# Fitting an antibody to a nucleotidyltransferase

How does a binder cover an oily surface while satisfying the charges around it? On this nucleotidyltransferase from Verrucomicrobiota, the site is a helical face of phenylalanines and methionines, bordered by charged residues and a neighboring strand. The binder is an antibody Fv with heavy (HC) and light (LC) chains. Every structure and binding outcome here comes from prediction, and none has been measured.

Target sequence: MKNKHTILQIIRGIEPEIRDFGVANLWMFGSAARDETIIHDVDFLVEFVDRPSFMAFMNLKFFLEEKIGMPVDLFTKQSCPDRFMRRIKSDLLHVA

Starting design: VH: QVQLKESGPGLVQPSQTLSLTCTVSGFSLTSPSVNWVRQATGRGLEWMGGVLTESFILYNSALKSRLTITRDTSKSQVFLKMHSLQSEDTATYYCARFGYDTKNYLVKIDAWGQGTTVTVSS VL: DIQMTQSPASLSASLGETVTIECRASEDINGELAWYQQKPGKSPQLLIYNANLLETGVPSRFSGSGSGTQYSLKINSLQSEDVASYFCQHLGLNQLTFGGGTKLELK

Co-folded model of the target and the binder:
């Protein structure tokens, strides 16, 4: 189990590879972004440069899980309702 | 070692709801994900739906209106529920794993259960 | 939705022959395609992913090729254990779609 600081250090070290998946922006949110004492998974909101393929989305999810060593939940803006986006807005931390 | 096993009723009546369970071992449902595929006797394979991330479940558009996939990661189980069954739903149902190539980070469906046969008849 | 057309539907060949199975997509799928083998009475098993990458443990006589809308599975020097049905599959963002299958039998 890793904390916010460690997760951010890992993301910084893999930013070029993240871009190779066609990622324009990546935000962390939820318990990891709030640096809670217990973090079971890491939530990311992703914005792709263009509409992603199935493989681009799933490959990014697996890549992030492998590098962080924790389960990853991955959301696109297109897959999130406005109500959900309003709930997470205060937690959003731009990480790449 | 990765294993998946389907379980559920062998015989169901038309208009009823099918409930299937996929029990997995050798991997955690929090990382690799599970999807469902069915095959009518002597027919091709039909992808039904799958868990892509914790919060993202993708469904075959033809089945989406009557299909729900859920999971309990603490029990290593994925569930399939499909209502309004008809005779065309008679098939062998498989659960299978979304894994990935760790060198290239390429998603693949790399492990399959034995399948469970469901017959829909009055 | 993307349609996957697989040909031939059935195929008979002799031991030692080379066989080719075709899979055509209704639009460019950029190599996002897998091949599966299903022996009689068994579950499908992955042969090839990402159009041309061989899954661990699959014999090197199997190979995948293609790009755009046209893909092929090739079996060199056919063995008796290769008697099976073969399926291609596109892994698409809105749906994962199988081809109709090819049943391979020995002459």
């Amino acid at each position: 189990m890793k904390n916010k600081h460690t997760i951010l250090q890992i993301i910084r070290g893999i930013e070029p590879e993240i871009r190779d998946f066609g990622v324009a922006n990546l935000w962390m949110f939820g318990s990891a972004a709030r640096d809670e004492t217990i973090i079971h998974d890491v939530d990311f909101l992703v914005e792709f440069v263009d509409r992603p393929s199935f493989m681009a989305f799933m490959n990014l999810k697996f890549f992030l899980e492998e590098k962080i060593g924790m389960p990853v939940d991955l959301f696109t803006k297109q897959s999130c309702p406005d109500r959900f986006m309003r709930r997470i807005k205060s937690d959003l931390l731009h990480v790449a | 070692q990765v294993q998946l096993k389907e379980s559920g009723p062998g015989l169901v009546q038309p208009s009823q709801t099918l409930s299937l369970t996929c029990t997995v071992s050798g991997f955690s449902l929090t990382s690799p994900s599970v999807n469902w595929v069915r095959q009518a006797t002597g027919r091709g394979l039909e992808w039904m739906g799958g868990v892509l991330t914790e919060s993202f479940i993708l469904y075959n558009s033809a089945l989406k209106s009557r299909l729900t996939i859920t999971r309990d990661t603490s029990k290593s189980q994925v569930f399939l529920k499909m209502h309004s069954l008809q005779s065309e739903d008679t098939a062998t149902y498989y659960c299978a794993r979304f894994g990935y190539d760790t060198k290239n980070y390429l998603v693949k469906i790399d492990a399959w259960g034995q399948g469970t046969t469901v017959t829909v008849s009055s | 939705d993307i349609q996957m057309t697989q040909s031939p539907a059935s195929l008979s060949a002799s031991l030692g022959e080379t066989v080719t199975i075709e899979c055509r997509a209704s639009e460019d799928i950029n190599g996002e395609l897998a091949w599966y083998q299903q022996k009689p009475g068994k579950s499908p098993q992955l042969l090839i992913y990402n159009a041309n990458l061989l899954e661990t443990g699959v014999p090197s006589r199997f190979s995948g090729s293609g790009s755009g809308t046209q893909y092929s599975l090739k079996i060199n020097s056919l063995q008796s254990e290769d008697v099976a049905s073969y399926f291609c599959q596109h892994l698409g963002l809105n749906q994962l779609t199988f081809g109709g299958g090819t049943k391979l039998e020995l002459k």

Numbering runs sequentially along each chain, rather than by an antibody scheme. Binder residues are marked HC or LC, and unmarked residues are the target's. Each trial alters the baseline, the best design so far.

## Trial 1: HC L52I

Q: Is HC L52I predicted to bind less well than the baseline?

A: Yes, less well. In CDR-H2, HC Leu52 rests against Phe54 and Met58. Isoleucine keeps both and adds Phe57, while HC Pro32 reaches Phe62. The contacts do not explain the loss, though branching nearer the backbone may fit awkwardly.

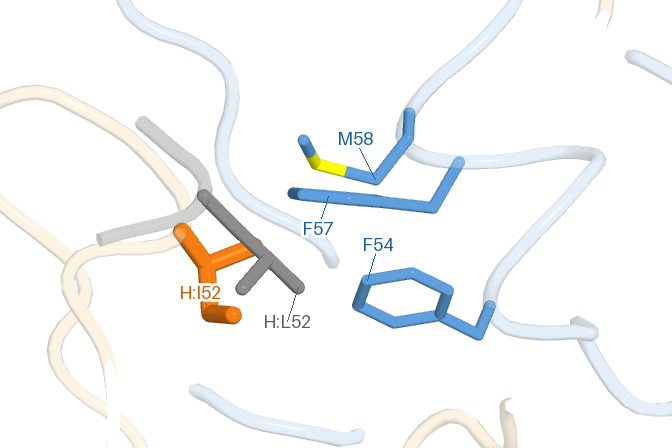
HC L52I beside Phe54, Phe57 and Met58, with the old side chain gray, the new one orange and target residues blue. Here and below, any dashes link polar atoms that lie close in one sampled model; the text follows the consensus of the predictions, so the two can differ.

## Trial 2: HC Y105V/L106S

Q: If built, would HC Y105V/L106S beat the baseline?

A: Probably not; it is predicted to fall short. In CDR-H3, HC Tyr105 lies against Phe63 and Glu66, and HC Leu106 against Met55. Valine reaches only Asn59, and serine finds no lasting partner. The binder shifts, and HC Val107 loses its backbone hydrogen bond to Asn59. Together, the smaller side chains may leave the loop poorly supported.

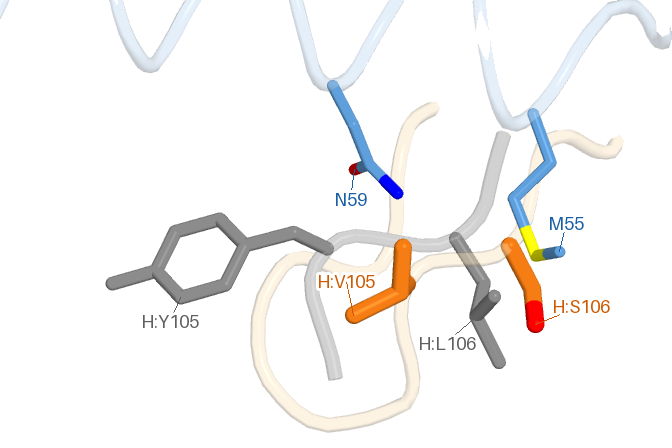
HC Y105V/L106S near Met55 and Asn59, with the old binder overlaid on the new pose.

## Trial 3: LC E32I

Q: Is LC E32I worth synthesizing for tighter binding?

A: No, its predicted binding is far worse. LC Glu32 in CDR-L1 hydrogen-bonds to Ser53 and leans on Met55. Isoleucine cannot make that bond, which may be the cause, but the variant cannot be placed reliably enough to read its contacts.

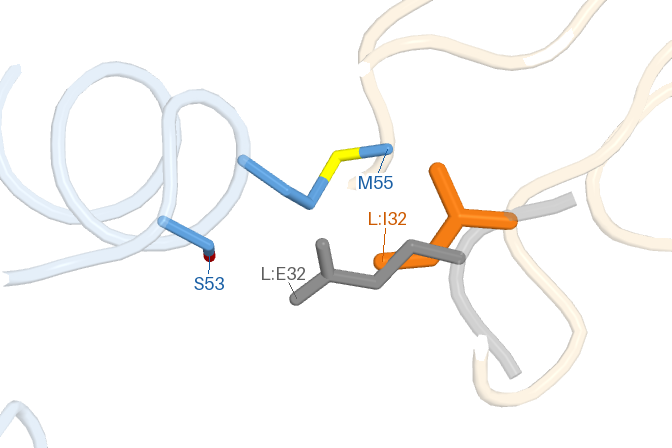
LC E32I with Ser53 and Met55.

## Trial 4: HC E54K

Q: Would HC E54K be preferred over the baseline?

A: Yes, it is predicted to bind better. HC Glu54 in CDR-H2 sits against Asp73, placing one acid beside another. Lysine stays against Asp73 and forms a salt bridge with Asp41, so a positive charge appears to suit this acidic corner. The change joins the baseline.

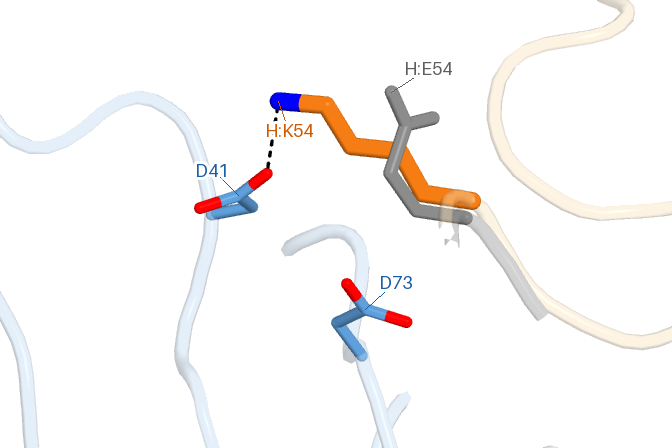
HC E54K with Asp41 and Asp73.

## Trial 5: HC F98S

Q: Does HC F98S bind less well than the baseline in the model?

A: Yes, it does. The ring of HC Phe98 in CDR-H3 nestles among Phe54, Met58 and Phe62, whereas serine only grazes Phe54. A small polar side chain probably leaves this hydrophobic patch underfilled.

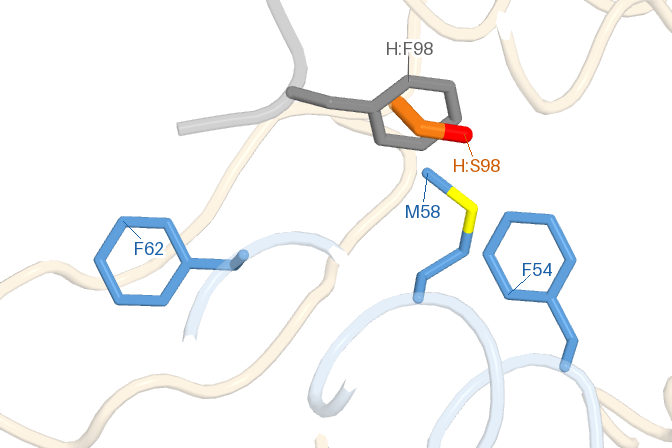
HC F98S with Phe54, Met58 and Phe62.

## Trial 6: LC N94P

Q: Would LC N94P, once made, outperform the baseline?

A: Most likely, yes, according to the prediction. LC Asn94 in CDR-L3 hydrogen-bonds to Arg51, while proline has no consistent target contact. Elsewhere, HC Ser31 gains a hydrogen bond to Lys61 and HC Tyr100 one to the Asn59 backbone, although LC Leu91 leaves Phe54. The benefit may be indirect, with proline restricting the loop's shape. The change is carried forward.

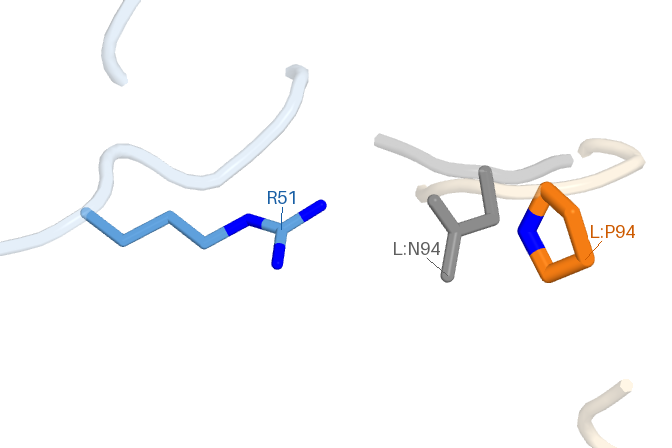
LC N94P near Arg51.

## Trial 7: HC Y100S/LC L93Y

Q: For tighter binding, is HC Y100S/LC L93Y worth making?

A: No, it is expected to bind worse. HC Tyr100 in CDR-H3 lies along Asn59, Phe62 and Phe63 and hydrogen-bonds to the target backbone; serine retains only Phe62. In CDR-L3, LC Leu93 touches Phe54, but tyrosine meets Arg51 instead. Both changes uncover aromatic surface, so either could be responsible.

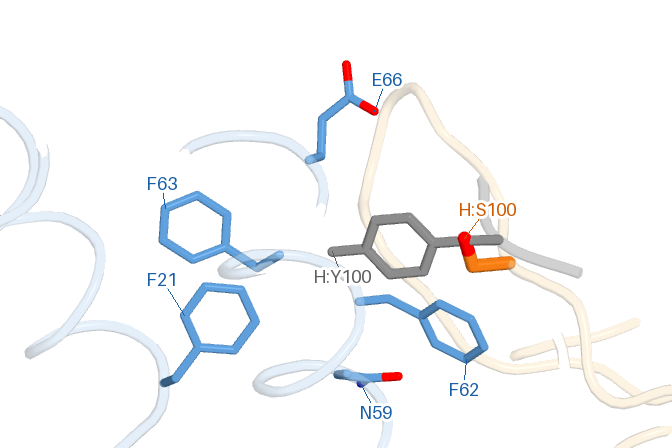
HC Y100S with Phe21, Asn59, Phe62, Phe63 and Glu66.

## Trial 8: HC L106Q

Q: Is HC L106Q preferable to the baseline for engaging the target?

A: No; neither is predicted to bind better. HC Leu106 in CDR-H3 now only brushes Met55 and Asn59. Glutamine hydrogen-bonds to Asn59, while HC Thr53 loses some contact with Asp73. An exposed hydrogen bond may add little because it replaces bonds to water.

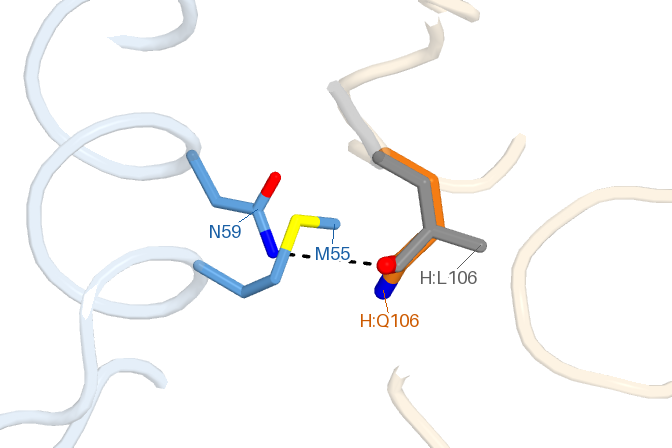
HC L106Q with Met55 and Asn59.

## Trial 9: LC E32G/L91I

Q: Is LC E32G/L91I expected to bind less well than the baseline?

A: Yes, far less well. Glycine gives up the Ser53 hydrogen bond and Met55 contact of LC Glu32. Isoleucine in CDR-L3 keeps LC Leu91's contact with Met55 and adds Phe54, while HC Phe98 and HC Tyr100 lose some contacts. Trial 3 makes the missing glutamate the likelier cause, though this pair cannot isolate it.

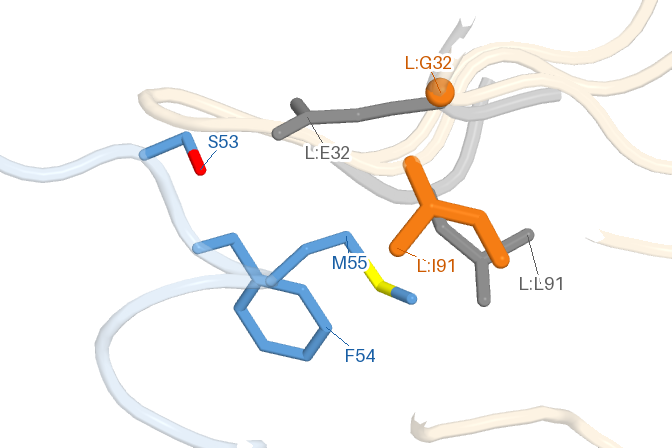
LC E32G/L91I with Ser53, Phe54 and Met55.

## Trial 10: HC T53D/F98G

Q: Assuming HC T53D/F98G were built, would it beat the baseline?

A: Probably not; it is predicted to fall far short. HC Thr53 in CDR-H2 touches Phe57 and Lys61 and hydrogen-bonds to Asp73. Aspartate gains a salt bridge with Lys61 and a bond to the Leu74 backbone, but leaves Phe57 and brings negative charge close to Asp73. HC Ser55 loses its bonds to Asp73, and glycine removes the HC Phe98 ring from the hydrophobic patch. Repulsion and lost packing may both contribute.

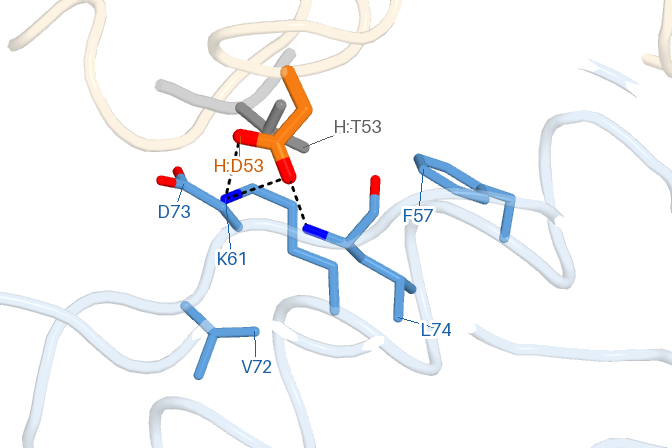
HC T53D with Phe57, Lys61, Asp73 and Leu74.

## Trial 11: HC S33T/Y105K

Q: Does HC S33T/Y105K merit synthesis if the goal is tighter binding?

A: Yes, it likely does, as predicted binding improves. In CDR-H1, HC Ser33 skims Phe62, and threonine only skims Met58 and Lys61. In CDR-H3, lysine preserves HC Tyr105's current contacts with Phe21 and Phe63 and adds a salt bridge to Glu17. Its long carbon chain and charged tip plausibly suit this mixed surface, though neither change is tested alone. Both enter the baseline.

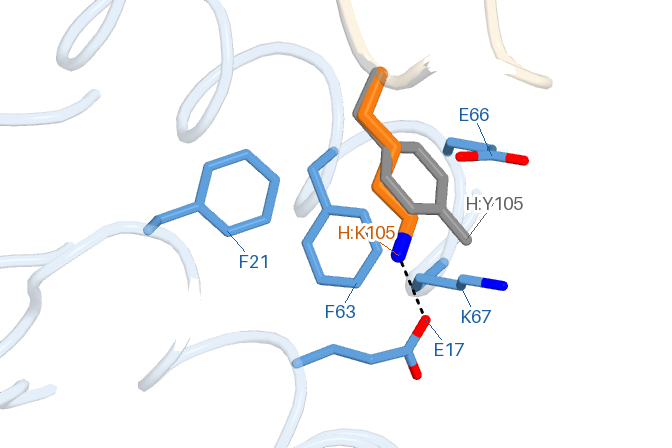
HC Y105K with Glu17, Phe21, Phe63, Glu66 and Lys67.

## Trial 12: HC T33Q/LC L91M

Q: Would HC T33Q/LC L91M be favored over the baseline?

A: No; the two are predicted to bind about equally. Glutamine reaches Phe62 where HC Thr33 makes only glancing contacts, but HC Thr30 leaves Pro71. Methionine rests on Met55 just as LC Leu91 does. These modest exchanges seem to balance out.

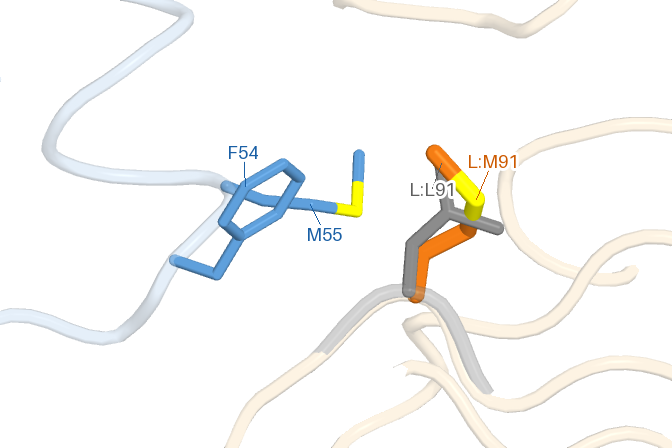
LC L91M with Phe54 and Met55.

## Trial 13: LC L93M

Q: Is modelled binding weaker for LC L93M than for the baseline?

A: No, it is about the same. LC Leu93 in CDR-L3 now hardly reaches Phe54. Methionine settles against that ring, as does LC Leu91. With several side chains already around Phe54, further covering may offer little.

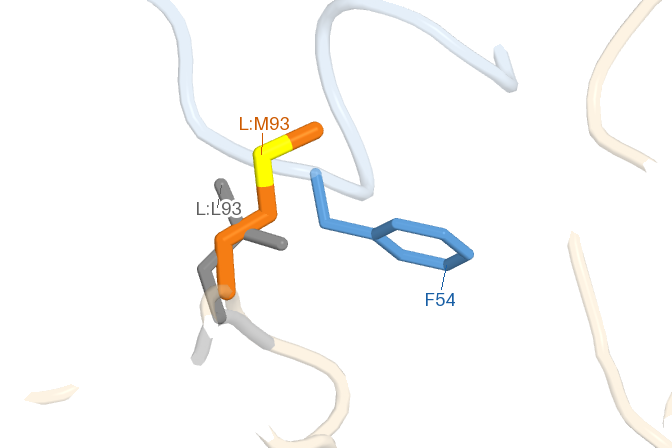
LC L93M beside Phe54.

## Trial 14: HC S31T

Q: If HC S31T were made, would it outdo the baseline?

A: Probably not; they are predicted to be even. HC Ser31 in CDR-H1 hydrogen-bonds to Glu65 and, through its backbone, to Lys61. Threonine keeps the backbone bond but simply rests against Glu65, and HC Thr30 leaves Pro71. The serine's side-chain bond therefore seems replaceable.

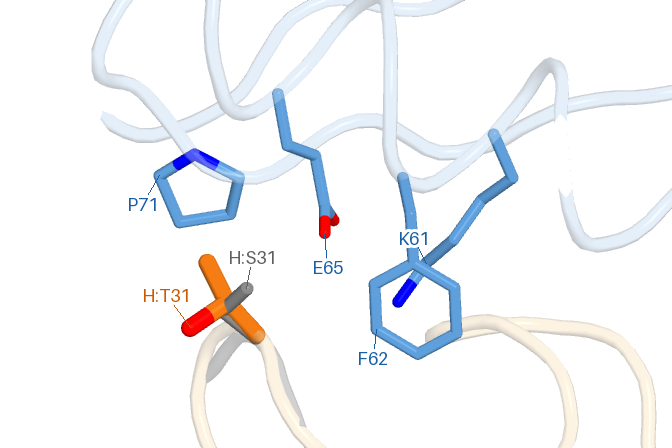
HC S31T with Lys61, Phe62, Glu65 and Pro71.

## Trial 15: HC S55N/LC L91Y

Q: Is HC S55N/LC L91Y worth synthesizing for a tighter hold?

A: No, it is predicted to bind far worse. In CDR-H2, asparagine keeps HC Ser55's hydrogen bonds to Asp73 and its contact with Phe75. Tyrosine in place of LC Leu91 keeps Met55 and adds Phe54. The contacts do not account for the drop; either larger side chain might crowd its surroundings.

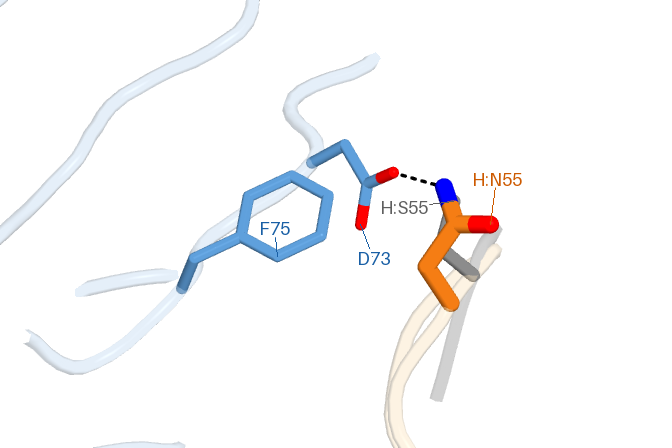
HC S55N with Asp73 and Phe75.

## Trial 16: HC Y100R

Q: Would HC Y100R be preferred over the baseline?

A: No, the baseline is predicted to bind better. HC Tyr100 in CDR-H3 spans Phe62, Phe63 and Glu66. Arginine keeps only Phe62 and forms no salt bridge with Glu66. The binder shifts, gaining contacts near Phe75 but losing those to Pro71 and Glu65. As with serine in trial 7, the missing aromatic ring may be what matters.

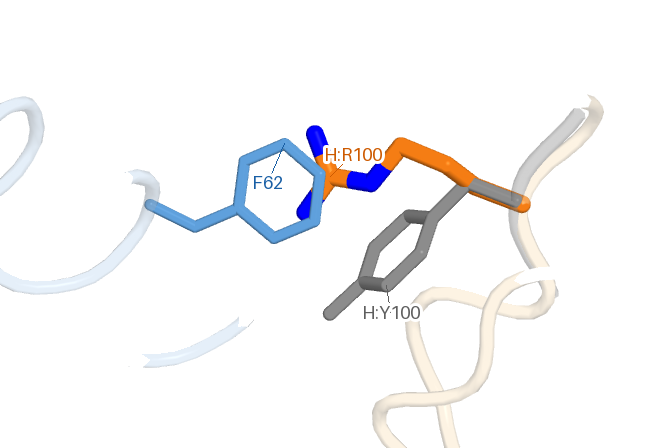
HC Y100R beside Phe62, with the old binder overlaid on the new pose.

## The resulting design

The best design is that of trial 11, carrying HC S33T/E54K/Y105K and LC N94P. It is predicted to bind far better than the starting design, with a confidently modelled interface.

Final design: VH: QVQLKESGPGLVQPSQTLSLTCTVSGFSLTSPTVNWVRQATGRGLEWMGGVLTKSFILYNSALKSRLTITRDTSKSQVFLKMHSLQSEDTATYYCARFGYDTKNKLVKIDAWGQGTTVTVSS VL: DIQMTQSPASLSASLGETVTIECRASEDINGELAWYQQKPGKSPQLLIYNANLLETGVPSRFSGSGSGTQYSLKINSLQSEDVASYFCQHLGLPQLTFGGGTKLELK

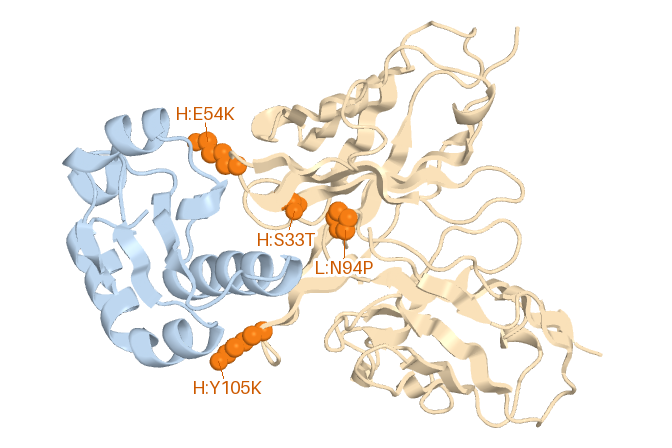
The final complex, with the target pale blue, the binder pale orange and side chains that differ from the start as orange spheres.

## What this target wants from a binder

The predictions favor substantial hydrophobic side chains over Phe54, Met55, Met58, Phe62 and Phe63. That means leucine at HC 52 and aromatic rings at HC 98 and HC 100, alongside HC Val107, which is never varied.

Around that center, they favor lysine at HC 54 for Asp41, glutamate at LC 32 for Ser53, and small hydroxyl side chains at HC 53 and HC 55 for Asp73. Lysine at HC 105, reaching Glu17, is favored together with HC Thr33. Proline at LC 94 appears to help indirectly. HC 31, HC 106 and LC 93 each accept an alternative with no predicted gain.

The predictions argue against shrinking the central rings, removing LC Glu32, placing an acid beside Asp73, or enlarging HC 55 and LC 91 together. Positive charge is favored where it finds an acidic partner while preserving packing, and extra contacts alone do not ensure better predicted binding.